# A minibinder against a Bacillales AIG2-like protein

A leucine wedged between two glutamates marked this site on the target, a gamma-glutamylcyclotransferase AIG2-like domain-containing protein from Bacillales. All structures and binding outcomes here were computed, not measured.

Target sequence: MAERRYRVFVYGTLLTGEDNHPIAAPYVRDVRPGKVKGRLYNVGLYPALVLGEEGEVEGEWLTVTEEGLKAMDELEDYGEGRDDNEYERVWVRDVCQPLEGYVYVYRPEKAVGLPLIPSGSWRHRKENM

Starting binder: QKTLEEKQEARARRAMAIQMRFIARQMEEAARRGSDAALFMDEDGYLYFYVDDREYRFPFRFQ

Here is the predicted structure of the unmutated complex.
């Protein structure tokens, strides 16, 4: 029987080539570019996605093992049934591709006052300079 | 109520803890297999860990 696998959409420091990708890398089995509906905000050294009908956010679909999902949960400070999660883990569909899975998001109220990243891309957040 | 700096520090600590536990697990596995493993620090204070032919660079500086 094959190991359990999960798809997780990442859009910030867990992207390939970004600082925290090494946390997921041992558990990653596939990487594909992707896009989801929503807006991207700058928290500081990392971003936060708020899902919604407007805007698009670029990222990658990581297929990971259960151990990879647990590592991502810890990094993102997410736990089931907690009232003090930093991020929530929810289900999302890709804009165009037949791909769906988990994503870590802020609730809208947590993004109040944060700068928008207009491009929707953490990797290319500074290219309009 | 956490400040931006406090949030960033907490996230960095979580990232470090995850990586340390991964490295420790790889060392335990190597010991159980009888495989070679080595840990050393470069001139800039970054930790490197080798198990067999795989290299893992710890992304944090140690003094």
């Amino acid at each position: 029987m094959a190991e359990r696998r999960y798809r997780v959409f990442v859009y910030g420091t867990l992207l390939t080539g970004e600082d925290n990708h090494p946390i997921a890398a041992p558990y990653v089995r596939d990487v594909r570019p992707g896009k989801v509906k929503g807006r991207l905000y700058n928290v500081g050294l990392y971003p936060a996605l708020v899902l919604g009908e407007e805007g698009e956010v670029e990222g990658e679909w990581l297929t990971v093992t259960e151990e990879g999902l647990k590592a991502m949960d810890e990094l993102e400070d997410y736990g089931e049934g907690r009232d003090d999660n930093e991020y929530e883990r929810v289900w999302v569909r890709d804009v165009c591709q037949p791909l769906e899975g988990y994503v870590y998001v802020y609730r809208p109220e947590k993004a109040v006052g944060l700068p928008l990243i207009p491009s929707g891309s953490w990797r290319h957040r500074k290219e309009n300079m | 109520q956490k400040t931006l700096e406090e949030k960033q520090e907490a996230r960095a600590r979580r990232a470090m803890a995850i990586q340390m536990r991964f490295i420790a697990r790889q060392m335990e596995e190597a010991a159980r297999r009888g495989s070679d493993a080595a840990l050393f620090m470069d001139e800039d204070g970054y930790l490197y860990f080798y198990v067999d032919d795989r290299e893992y660079r710890f992304p944090f500086r140690f003094q």

That leucine, L75, lay among the target's acidic E74, E76 and D77, near a greasier patch formed by I23, P26 and Y27. The binder's first helix ran across both, with K7, R11, R14 and R21 facing acidic ground and I18 and F22 toward the patch. Each candidate was made from, and compared with, the best design so far, called the working design. Mutations always refer to the binder.

## A17S/Q19T/R61Y

Computed binding went up with A17S/Q19T/R61Y. Binder S17 only grazed target E74, as alanine had, and T19 touched target I23 less than glutamine had. Loop position 61 made no lasting contact either way. Binder F58 newly settled against target P22, which may have helped. This became the working design.

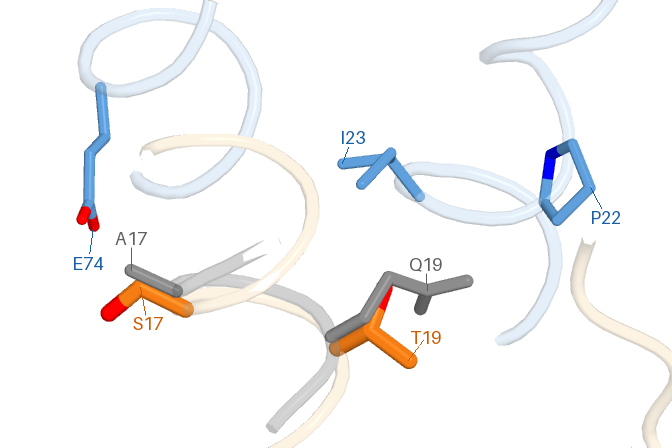
Q19T and A17S near target P22, I23 and E74, with old side chains gray, new ones orange and target residues blue. Here and below, any dashes link polar atoms that lie close in one sampled model; only those that persist from model to model count as bonds in the text.

## K7L/Q8D/R11G

Predicted binding was far weaker for K7L/Q8D/R11G, which could not be placed reliably on the target. Binder K7 had paired with target E86, and Q8 had rested on L45. R11 had hydrogen-bonded to target T13, paired with E76 and lain against Y46 and L75. Glycine offers none of that and loosens helices, making it a likely culprit.

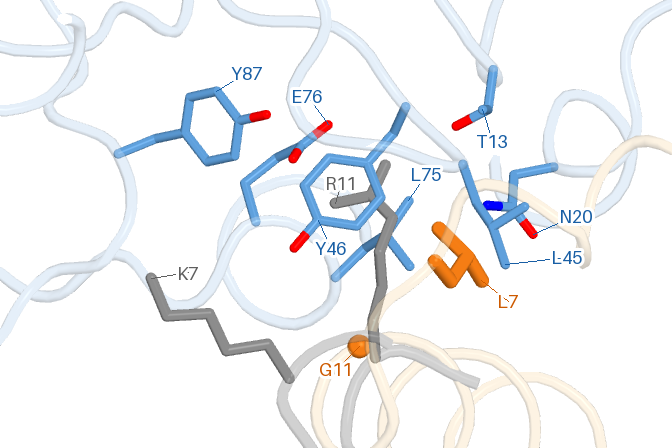
R11G and K7L, overlaid on the earlier pose, near target Y46, L75 and E76.

## R14P/A15P/F58M/F62D

R14P/A15P/F58M/F62D was a much poorer predicted binder, with no dependable docking. Binder R14 had hydrogen-bonded to the backbone of target E74 and L75, and consecutive prolines probably also broke the helix there. F58M removed the ring from target P22, while F62 had made no regular contact.

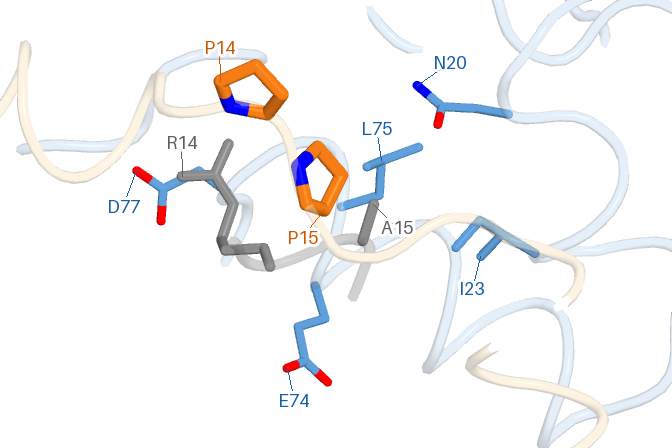
A15P and R14P, overlaid on the earlier pose, near target I23, E74 and L75.

## L4P/Q8A/L47I/F58W

With L4P/Q8A/L47I/F58W, predicted binding was stronger. On the binder's third strand, W58 kept the packing on target P22 and added a hydrogen bond to its backbone, which phenylalanine's ring cannot donate. Binder Y61 now engaged target D19 and I23, and R14 replaced K7 as the partner of target E86.

Binder A8 still rested on target L45, P4 largely withdrew from V43, and I47 stayed off the interface. The tryptophan was a plausible contributor but was not tested alone. All four mutations were carried forward.

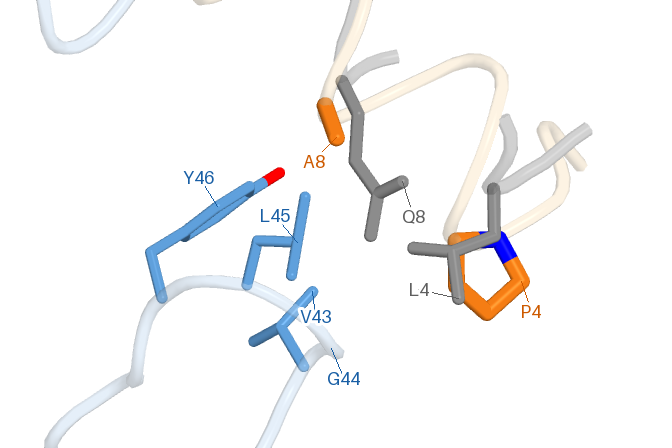
Q8A and L4P beside target V43, G44, L45 and Y46.

## K7L/R14Y/F22M/Y56F

Computed binding fell sharply for K7L/R14Y/F22M/Y56F, and its position on the target was uncertain. Tyrosine lacked the charge that had paired binder R14 with target E86. The other mutations altered the binder's packing partners for target Y46 (K7), P26 (F22 and Y56) and Y27 (F22), so the blame could not be divided.

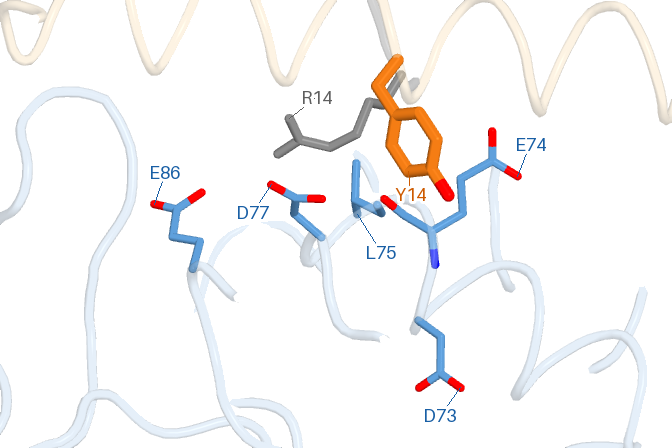
R14Y, overlaid on the earlier pose, near target E74, D77 and E86.

## K7E/A8V/Y56F/W58F

K7E/A8V/Y56F/W58F made a far poorer predicted binder. Binder E7 paired with target K110 but sat close to the like-charged E86. V8 added packing on target Y46, and F56 stayed on P26. Binder F58 lost the hydrogen bond to target P22, and Y61 let go of D19 and I23. Repulsion and a looser strand and loop probably outweighed the gains.

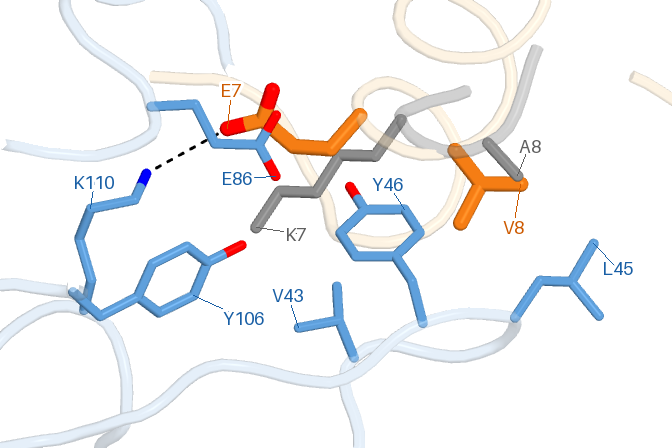
K7E and A8V near target L45, Y46, E86 and K110.

## A15V/R25I/Y56W

Predicted binding was much weaker with A15V/R25I/Y56W. Binder A15 had fitted against target I23, whereas the larger valine only brushed it. I25 lost arginine's salt bridge to target E67, and W56 scarcely reached P26. Binder F22 also left target Y27, and Y61 left D19 and I23, suggesting that added bulk had unsettled the fit.

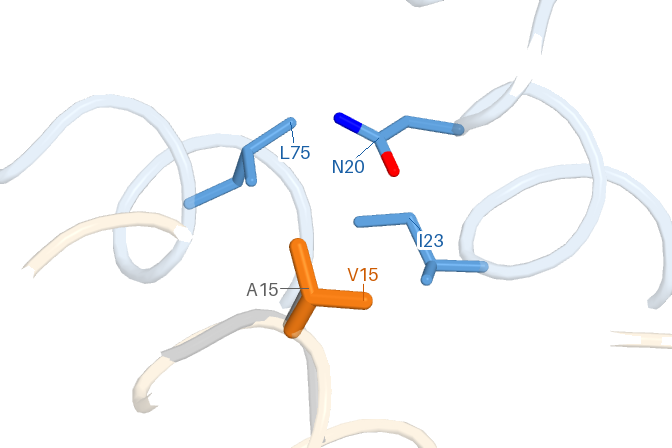
A15V near target N20, I23 and L75.

## A8V/R25I/Y61R

Computed binding went down for A8V/R25I/Y61R. Binder V8 kept the packing on target L45, but I25 again gave up the E67 salt bridge. Binder R61 made no lasting contact, where tyrosine had hydrogen-bonded to the backbone of target D19 and lain on N20 and I23. Either loss could have mattered.

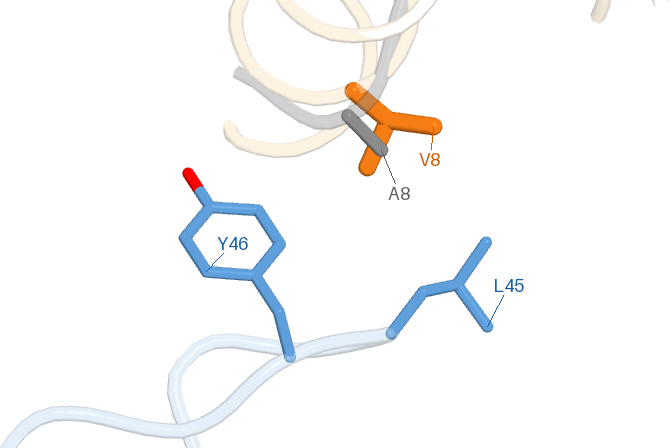
A8V beside target L45 and Y46.

## K7N/R11N/R14Y/R57L

K7N/R11N/R14Y/R57L was a far poorer predicted binder and found no convincing placement. Binder R57 had hardly touched the target. The likelier cause was stripping positive charge from the helix, including the salt bridges from binder R11 to target E76 and from R14 to E86.

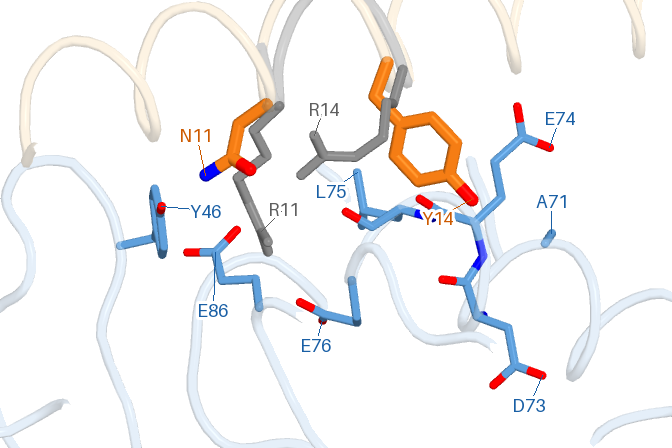
R11N and R14Y, overlaid on the earlier pose, near target E74, E76 and E86.

## R11E/R14E/P59E

For R11E/R14E/P59E, computed binding dropped steeply, leaving no trustworthy pose. The binder's arginines had paired with target E76 and E86, and its loop residue P59 had rested on target D19. Each mutation put an acid where it would face another, so repulsion was a reasonable explanation.

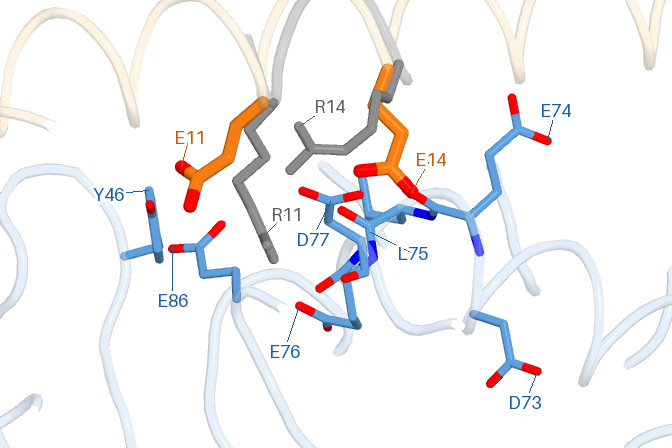
R11E and R14E, overlaid on the earlier pose, near target E76, D77 and E86.

## R11L/R25N/P59Y

Predicted binding was weaker with R11L/R25N/P59Y. Binder L11 still packed on target Y46 and L75 but could not bond to T13 or E76. N25 lost target E67, Y59 only skimmed D19, and Y61 released D19 and I23. Binder K7 took target E86 back from R14 and bonded to Y106. The decline was milder than in other candidates lacking R11, perhaps because leucine preserved the nonpolar half of arginine's job.

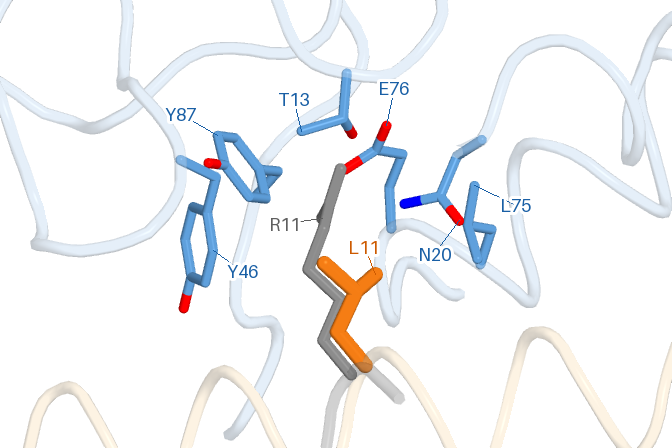
R11L near target T13, Y46, L75 and E76.

## A15Y/I18M/Y61F

Computed binding went far down with A15Y/I18M/Y61F. Binder Y15 packed on target N20 and I23, and M18 kept isoleucine's partners, target I23, A71, E74 and L75. However, binder F61 lost its hold on the target, R11 left Y46, and R14 ceded E86 to K7. The large ring at 15 may have displaced Y61's replacement, which also lacked the hydroxyl.

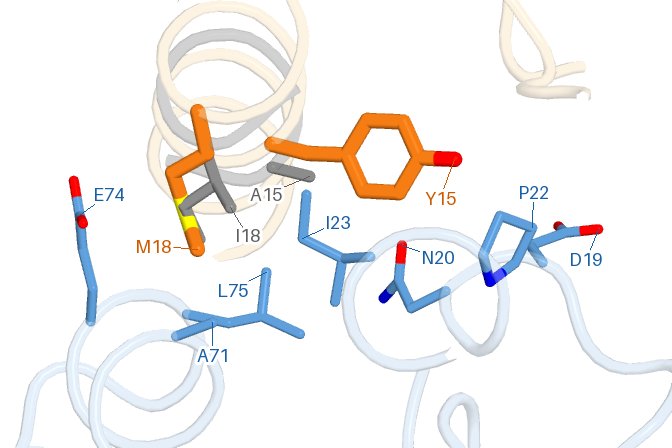
I18M and A15Y near target N20, I23, A71 and L75.

## Y48N/F49L/Y50A

Y48N/F49L/Y50A was a better predicted binder. These positions, on the binder's second strand, made no lasting target contact before or after, so the contacts did not explain the gain. This candidate became the working design.

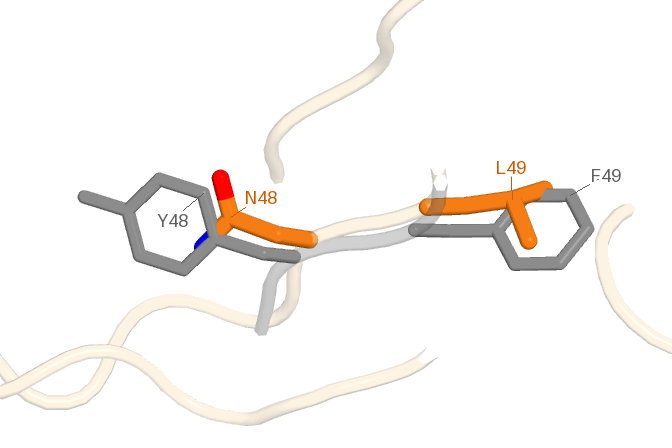
Y48N and F49L, with no target residue close enough to draw.

## R25K/E29D/E55Q

Computed binding stayed about level for R25K/E29D/E55Q. Binder R25, by now hydrogen-bonded to target Y27, lost that link as lysine, so it appeared dispensable. Positions 29 and 55 remained off the interface. The working design was kept.

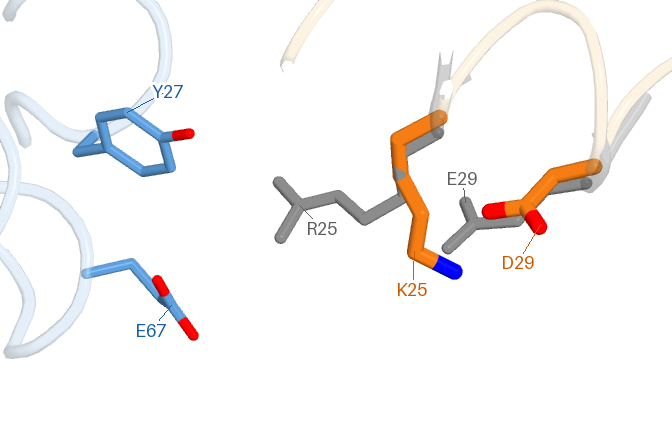
R25K and E29D near target Y27 and E67.

## A15N/R25H/R57M

With A15N/R25H/R57M, predicted binding was far weaker. Binder N15 hydrogen-bonded to target N20 and packed on I23. Binder Y61 also bonded to N20 but lost its packing there and on I23, while P59 left target D19. M57 stayed marginal, and H25 lost the Y27 bond, as lysine had without evident cost. Crowding at 15 was again a plausible cause.

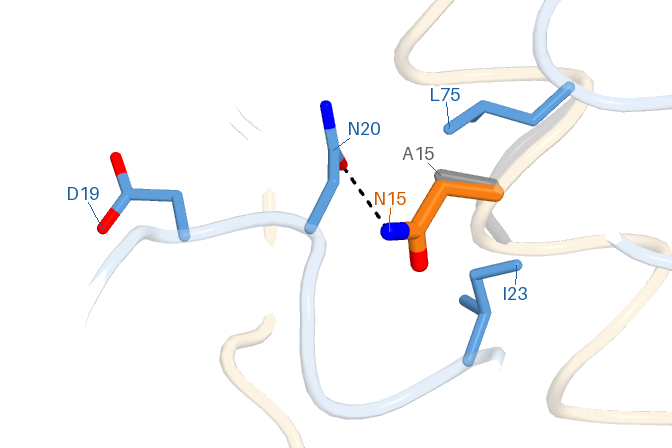
A15N near target D19, N20, I23 and L75.

## I18E/T19L/R21Y/F22L

I18E/T19L/R21Y/F22L sent computed binding sharply down, with no credible docking. The glutamate put a charge where binder I18 had nestled against target I23 and L75. R21Y removed the salt bridge to target E74, and F22L took the ring off P26 and Y27. T19 had been peripheral.

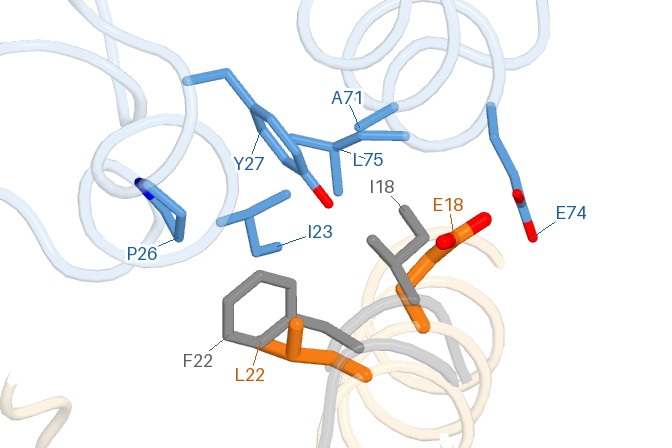
I18E and F22L, overlaid on the earlier pose, near target I23, P26, Y27 and L75.

## The final design and what the target favored

The best design combined A17S/Q19T/R61Y, L4P/Q8A/L47I/F58W and Y48N/F49L/Y50A. Its predicted binding was far stronger than the starting binder's, and its interface was modelled with confidence.

Final binder: QKTPEEKAEARARRAMSITMRFIARQMEEAARRGSDAALFMDEDGYINLAVDDREYRWPFYFQ

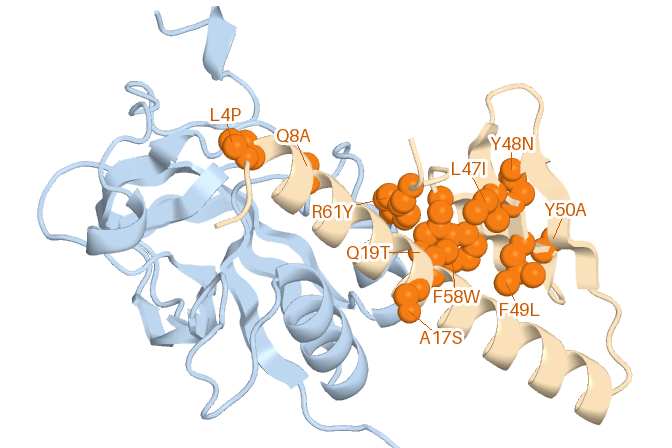
The final complex, with the target pale blue, the binder pale orange and side chains differing from the start as orange spheres.

Because mutations came in groups, preferences at single positions remained inferences. The predictions favored arginines at binder positions 11, 14 and 21, facing target E76, E86 and E74, with R11 also packing on Y46 and L75. They favored nonpolar I18 against target I23 and L75, aromatic F22 and Y56 around P26, and a small alanine at 15. Toward the binder's end, they favored rings that also donate hydrogen bonds: W58 at target P22 and Y61 at D19.

They disfavored acids facing the target's acidic stretch, glycine or proline within the contacting part of the helix, larger residues at 15, and changes that pulled binder Y61 off target I23.